Designing a minibinder for the ribonuclease P protein of Geobacteraceae

How can a small protein grip a surface crowded with lysines and arginines? This site on the ribonuclease P protein component from Geobacteraceae mixes those flexible, water-loving charges with nonpolar side chains and exposed backbone. A binder must compensate for the water it displaces from each polar group.

The target sequence: MTCGFPKEERLLKRPDFISLSAGGKKFPSSNFLVIVRKNHLGHPRVGLTVSRKVGNAVVRNRVKRLIREFFRMNKSLFDEADHSIIAKPGASHLDFRTVSAELVKVLSRAHAKL

The starting binder: QFDIENFDPVAFAAQGGAAKAAHYPFEFDVDEDEEFSGEEKAAEDRRLQLNTRAIMAYSDMIEEEEALLQQ

Structure prediction before any mutation:
Amino acid sequence: MTCGFPKEERLLKRPDFISLSAGGKKFPSSNFLVIVRKNHLGHPRVGLTVSRKVGNAVVRNRVKRLIREFFRMNKSLFDEADHSIIAKPGASHLDFRTVSAELVKVLSRAHAKL
Amino acid sequence: QFDIENFDPVAFAAQGGAAKAAHYPFEFDVDEDEEFSGEEKAAEDRRLQLNTRAIMAYSDMIEEEEALLQQ
Repeated sequence: MTCGFPKEERLLKRPDFISLSAGGKKFPSSNFLVIVRKNHLGHPRVGLTVSRKVGNAVVRNRVKRLIREFFRMNKSLFDEADHSIIAKPGASHLDFRTVSAELVKVLSRAHAKL
Repeated sequence: QFDIENFDPVAFAAQGGAAKAAHYPFEFDVDEDEEFSGEEKAAEDRRLQLNTRAIMAYSDMIEEEEALLQQ
């Protein structure tokens, strides 16, 4: 029984991020941009990218934690696809509720186009 | 004719659309335990930065143009 965000559900390799950025579909929102491409893995993979303009390492790590928590609690909202979630500078001051609401909307738009 | 969904950052850069890379404006949450050479890793980092910068710049350009049309 796996709770959380195991390695098999993470996009962790530079070539995978590169390939996804080139060929994936891009869905912007106010504070995020999500790149999505169908995979054949039977489960989602999620990679995190944070603009350095978000803040220092403490602030950037907080934003990453919020996105990871969103994924852990909302796995059913993710497609059988590779996802790269890019946090824009405005994400620095968001709470979990705001992050969640925005990502739900973006993921819904992405799902409609897959 | 242009949309962000299908934007191709590689083609954009090949047409001279990318500015010189002076630094890494993005942090990618990658596994640093990879056994690639330093040169190969650096080349991959440059590609990631270029692609991501191009995507964000194009997205910002569309957003700014839409905002001006609302004035």

All structures and outcomes here are computed predictions rather than measurements, and real binding may differ. Each mutant is compared with the parent sequence, the best design so far, and every replacement is in the binder.

1. Q: What do Tyr24Phe and Asp29Ala do? A: Predicted affinity decreases sharply, and no reliable complex emerges. In the binder's loops, Tyr24 has no steady contact, whereas Asp29 forms salt bridges with target Arg10, Lys64 and Arg68. Losing that carboxylate is the likelier cause.

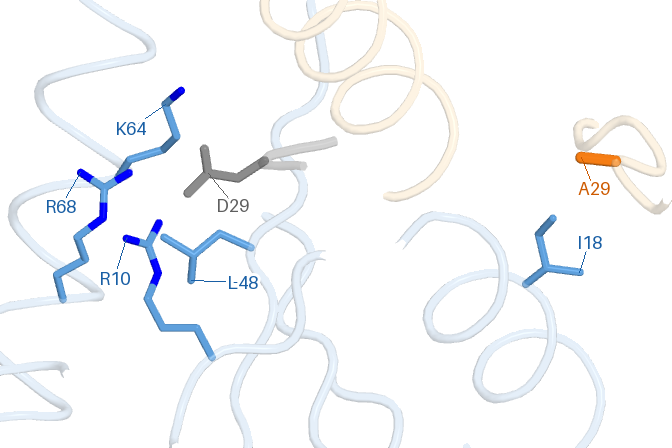
Asp29Ala laid onto the parent's pose, with the old side chain gray, the new orange, and target Arg10, Lys64 and Arg68 blue. Only one of the repeated predictions is pictured each time, with dashes for its possible hydrogen bonds; the text counts only contacts that most of the models share.

2. Q: What about Pro25Ser with Asp29Glu? A: Predicted binding is improved, and this becomes the parent sequence. Ser25 keeps proline's backbone hydrogen bond to target Arg52, adding packing and another hydrogen bond there. Glu29 still holds target Leu48 and Arg68, though it gives up Arg10 and Lys64. Either replacement could supply the gain.

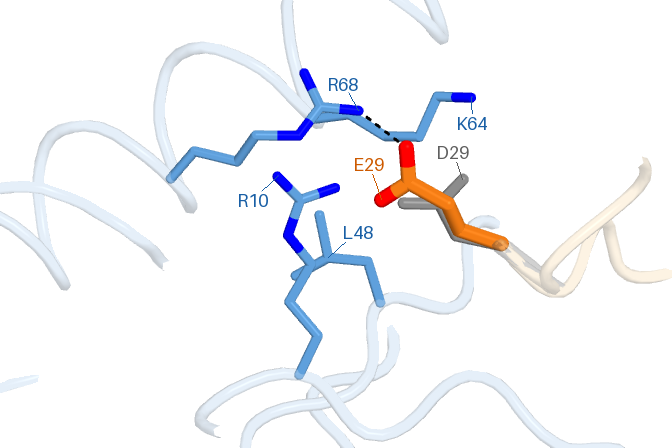
Asp29Glu with target Arg10, Leu48, Lys64 and Arg68.

3. Q: How do Ile4Leu, His23Lys and Glu44Leu fare? A: Predicted binding is essentially unchanged, so the parent sequence stays. Leu4 rests against target Lys26 and Pro28, as isoleucine does. Leu44 keeps target Arg14 and Ile18 but loses Pro15, while Lys23 only grazes target Lys53, against which histidine packs.

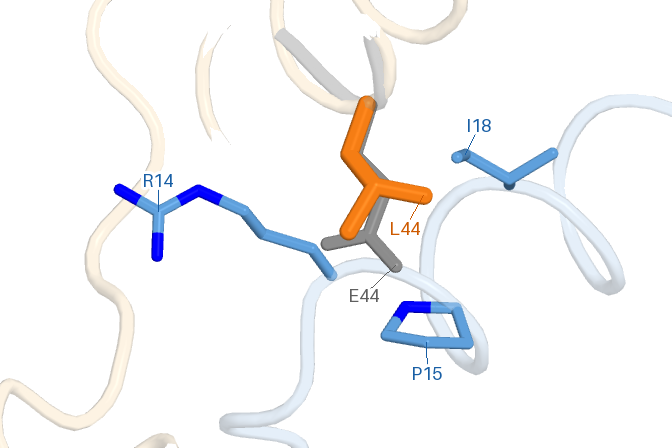
Glu44Leu with target Arg14, Pro15 and Ile18.

4. Q: What follows from Asn6His, Pro9Ser and Glu27Trp? A: They are predicted to destabilize the complex greatly. On the binder's strand, Trp27 keeps the backbone hydrogen bond to target Val50 but cannot reproduce glutamate's salt bridges to Arg60 and Lys64. Positions 6 and 9 also release target Lys25 and Ala22, so the damage may be shared.

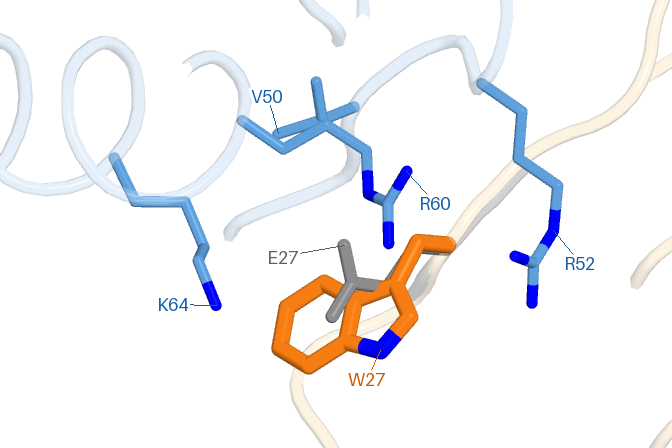
Glu27Trp with target Val50, Arg60 and Lys64.

5. Q: And Phe7Gln, His23Gln and Leu48Glu? A: Predicted binding is much reduced, leaving the binder's placement uncertain. Leu48, in the binder's third helix, lies against target Arg14, Phe17 and Ile18, a largely nonpolar patch where burying a charge is probably costly. The other replacements may disturb contacts with target Lys26 and Lys53.

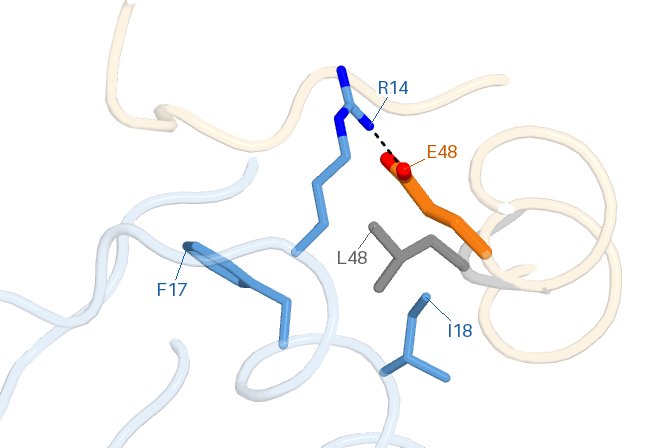
Leu48Glu with target Arg14, Phe17 and Ile18.

6. Q: What happens with Ile4Ala, Phe28Met and Glu29Asp? A: There is a large decrease in predicted affinity. Asp29 regains its salt bridge to target Lys64, but strand residue Met28 loses the aromatic contact with target Phe17. Ala4 no longer covers target Lys26 and Pro28, and neighbouring binder Glu5 loses its backbone hydrogen bond. Lost packing plausibly contributes.

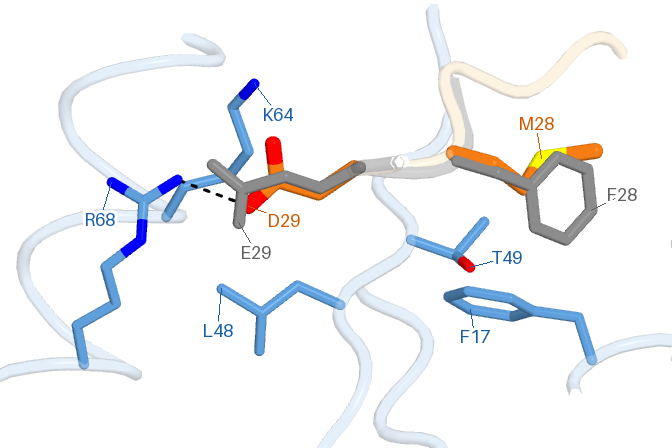
Glu29Asp and Phe28Met with target Phe17, Thr49, Lys64 and Arg68.

7. Q: Where do Glu5Ile, Phe36Tyr and Leu48Asp lead? A: Predicted binding is reduced. Asp48 gains a salt bridge to target Arg14 but abandons Phe17 and Ile18, again suggesting that this patch prefers hydrocarbon. Ile5 keeps its backbone bond to target Lys26 and loses the salt bridge to Lys113. Position 36 has no lasting contact either way.

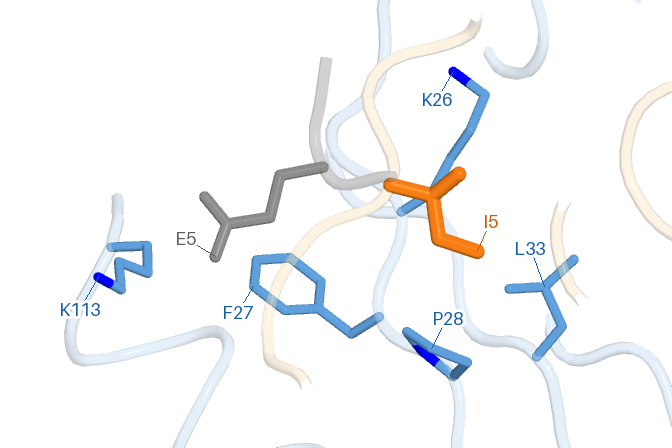
Glu5Ile with target Lys26, Phe27, Pro28 and Lys113.

8. Q: What comes of Asn6Met, Asp31Glu and Lys41Gln? A: The set is predicted to be very harmful, with no dependable binding arrangement. Removing Lys41 should ease repulsion from target Arg14. However, Asn6 hydrogen-bonds to target Lys25, and Asp31 ties its loop to target Lys7 and the Leu12 backbone, a geometry that longer glutamate might upset.

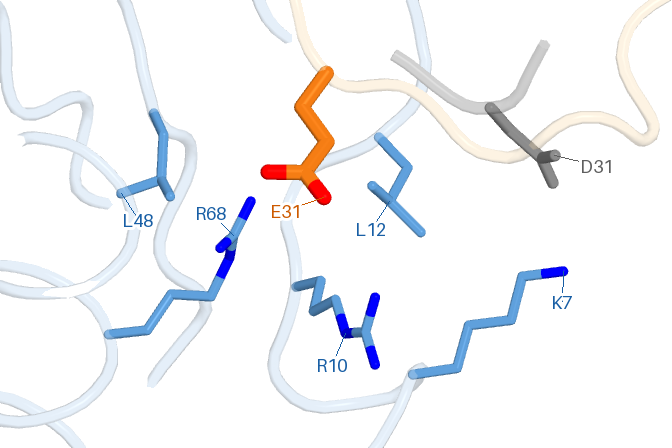
Asp31Glu laid onto the parent's pose, with target Lys7, Arg10 and Leu12.

9. Q: What if Ile4Leu and Glu44Leu come with Glu65Tyr? A: Predicted affinity increases, and all three are carried forward. The leucines pack as in mutant 3, and binder Glu5 gains a salt bridge to target Lys25. Position 65, on the third helix, makes no steady contact before or after, so contacts do not clearly explain the gain.

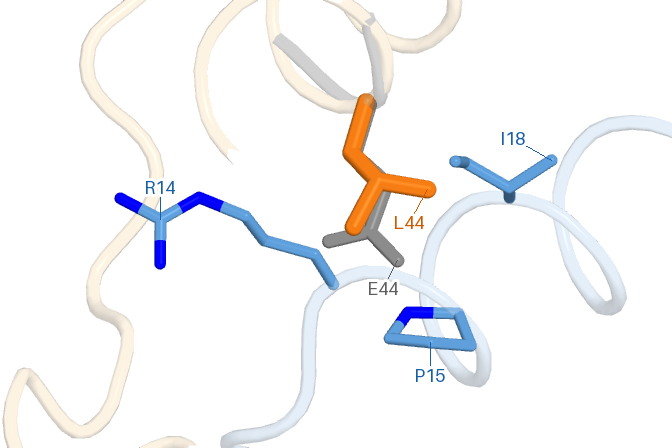
Glu44Leu beside target Arg14, Pro15 and Ile18.

10. Q: How about Asn6Tyr, Phe26Leu and Glu34Tyr? A: Predicted binding is greatly reduced, and the binder cannot be placed reliably. The mutant removes Phe26's ring from target Thr49, Ser51 and Ile86, Glu34's charge from target Arg14, and Asn6's amide from target Lys25. Any of these losses could matter.

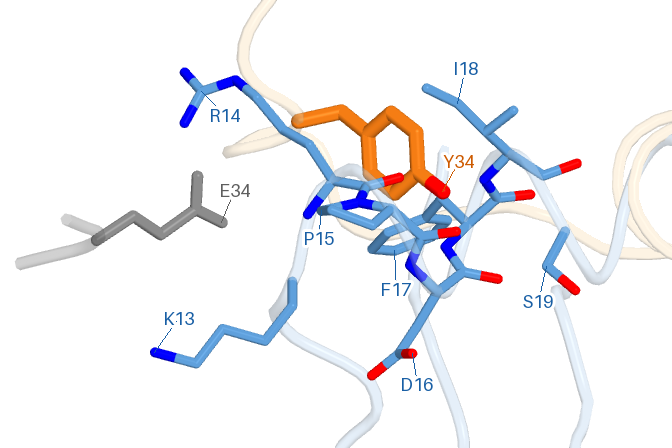
Glu34Tyr superposed on the parent's pose, with target Lys13, Arg14 and Pro15.

11. Q: What do Ser25Thr, Glu27Trp and Glu29His bring? A: Predicted affinity decreases steeply, and the complex is poorly defined. In the parent sequence, Glu27 and Glu29 pair with target Arg60, Lys64 and Arg68. Removing both acids probably outweighs the modest change beside target Arg52.

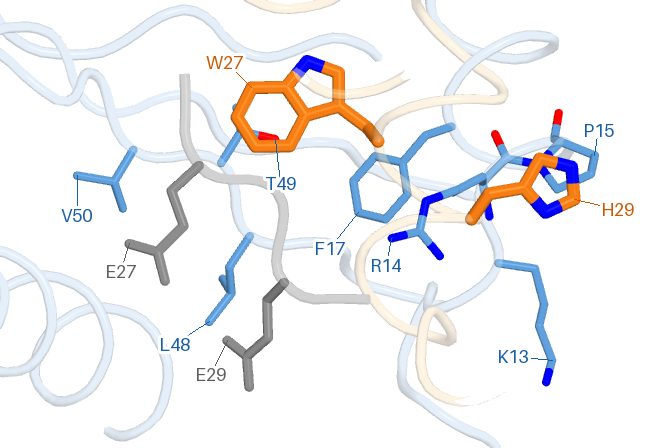
Glu27Trp and Glu29His laid onto the parent's pose, with target Leu48, Thr49 and Val50.

12. Q: And Asp31Met with Ile55Pro? A: This pair is predicted to destabilize the complex severely, leaving no trustworthy structure. Methionine cannot form Asp31's salt bridges to target Lys7 and Lys13. Proline, lacking a backbone NH, may distort the helix where Ile55 meets target Ser21, Lys26 and Leu33.

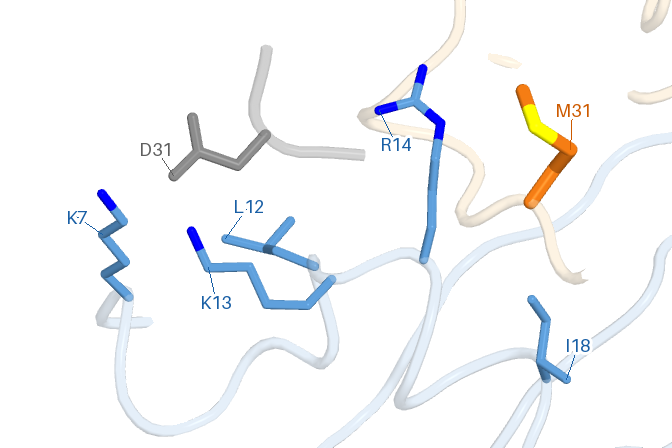
Asp31Met superposed on the parent's pose, with target Lys7, Leu12 and Lys13.

13. Q: How do Glu27Asp, Glu34Gln and Arg47Lys fare? A: They are predicted to be harmless, but bring no clear gain and are not kept. Asp27 still pairs with target Arg60 and Lys64, suggesting that charge matters more than length here. Lys47 retains contact with target Ile18. Gln34 lets go of target Lys13 and Arg14, so those contacts appear dispensable.

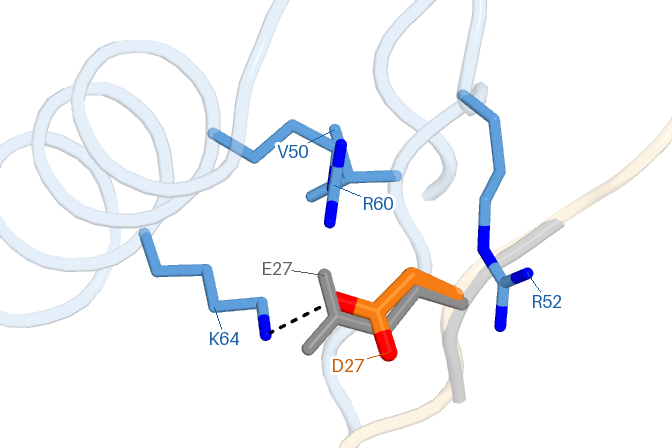
Glu27Asp with target Val50, Arg60 and Lys64.

14. Q: What results from Asn6Glu, Glu32Ala and Asn51Gly? A: Predicted binding is strongly reduced. Glu6 turns a hydrogen bond with target Lys25 into a salt bridge, but binder Glu5 loses its own bridge there. Ala32 forfeits a salt bridge to target Arg14. Gly51 loses the hydrogen bond to target Ser21 and may loosen the third helix.

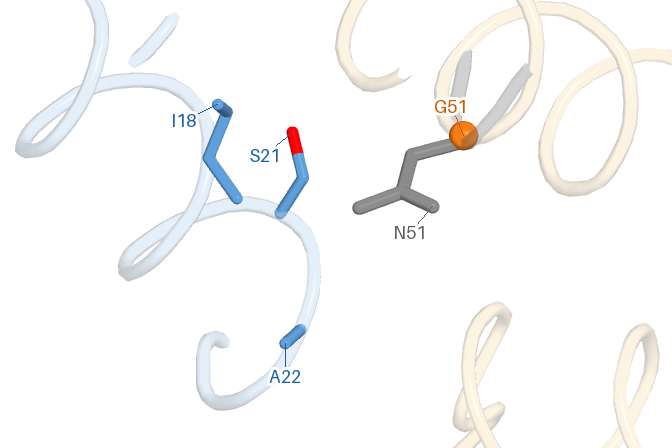
Asn51Gly with target Ile18, Ser21 and Ala22.

15. Q: What about Val30Ile, Glu34Tyr and Met56Gly? A: Predicted affinity decreases greatly, with no convincing fit. Loop residue Val30 nestles among target Leu12, Arg14 and Phe17, where isoleucine might be crowded. Gly56 removes a helical side chain that touches target Lys88. Glu34's contacts seem expendable in mutant 13, although a bulky tyrosine could still interfere.

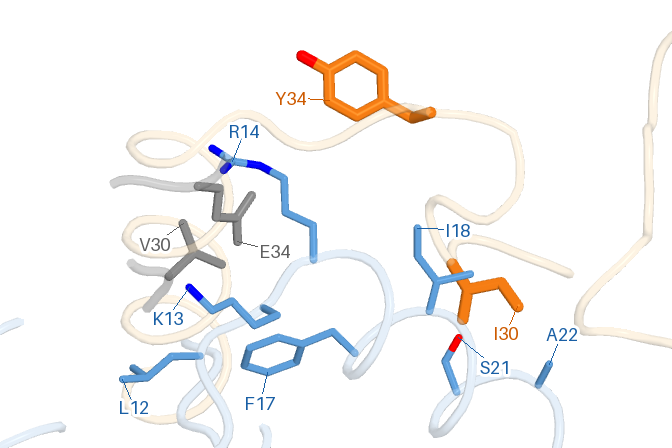
Glu34Tyr and Val30Ile laid onto the parent's pose, with target Leu12, Lys13, Arg14 and Phe17.

16. Q: What happens with His23Lys, Asp33Glu and Arg53Gly? A: Together they are predicted to be helpful, giving a new parent sequence. Lys23 loosens contact with target Lys53, position 33 now just brushes target Lys7, and binder position 53 still has no steady partner. These contacts explain little, although binder Phe26 gains packing against target Val50 and a backbone hydrogen bond to Arg52.

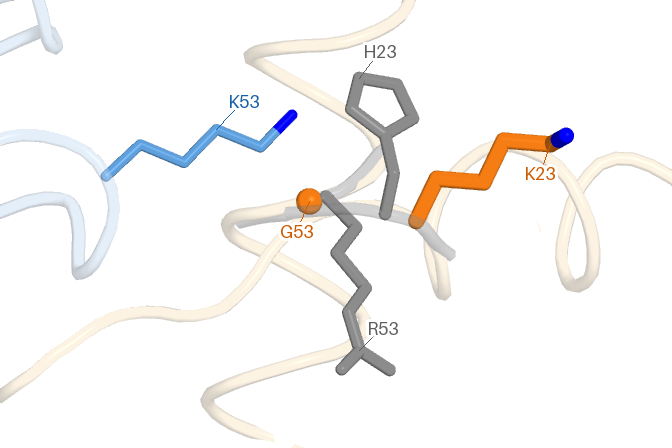
His23Lys and Arg53Gly with target Lys53.

17. Q: Where do Glu27Met and Ile55Gln lead? A: Predicted binding is sharply reduced, and the binder's position is unresolved. Methionine offers no charge to target Arg60 and Lys64, while glutamine puts a polar group where isoleucine meets target Leu33. Both mismatches may contribute.

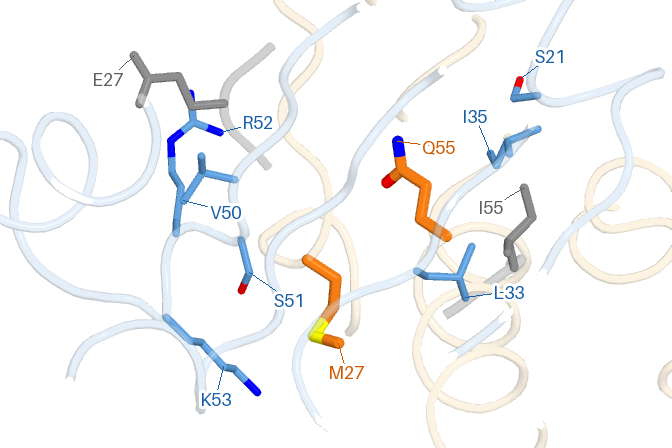
Glu27Met and Ile55Gln superposed on the parent's pose, with target Ser21, Leu33 and Val50.

The best design is mutant 16, with predicted binding far better than at the start. It carries Ile4Leu, His23Lys, Pro25Ser, Asp29Glu, Asp33Glu, Glu44Leu, Arg53Gly and Glu65Tyr.

Its sequence: QFDLENFDPVAFAAQGGAAKAAKYSFEFEVDEEEEFSGEEKAALDRRLQLNTGAIMAYSDMIEEYEALLQQ

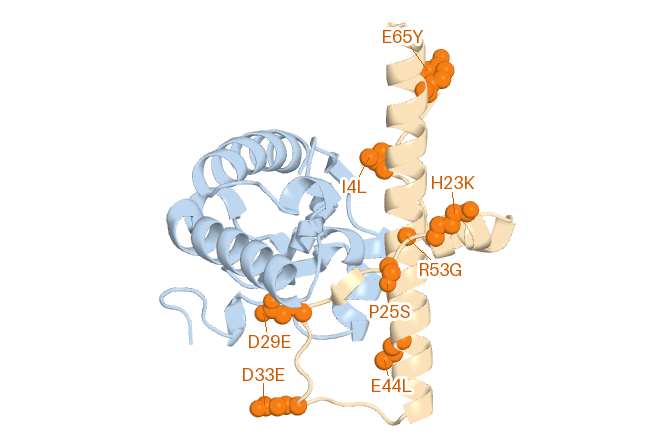
The final complex, target pale blue and binder pale orange, with side chains that differ from the start as orange spheres.

What, then, does this target want? The predictions favor a binder strand and flanking loops that pair their backbone with target Leu48, Val50 and Arg52 while presenting acids to the nearby positive charges. That means glutamate or aspartate at binder position 27, an acid at 29 (glutamate, alongside Ser25, in the best design), and aspartate at 31.

They also favor nonpolar packing from binder Phe26, Phe28, Val30, Leu48 and Ile55, with leucine or isoleucine at position 4. Binder Glu5, Asn6, Glu32 and Asn51 add polar contacts, while positions 23, 44 and 47 accept some variation.

The predictions disfavor removing the central acids, putting a charge at binder position 48, or placing proline or glycine on the third helix's contact face. Because every mutant combines replacements, each of these preferences remains an inference.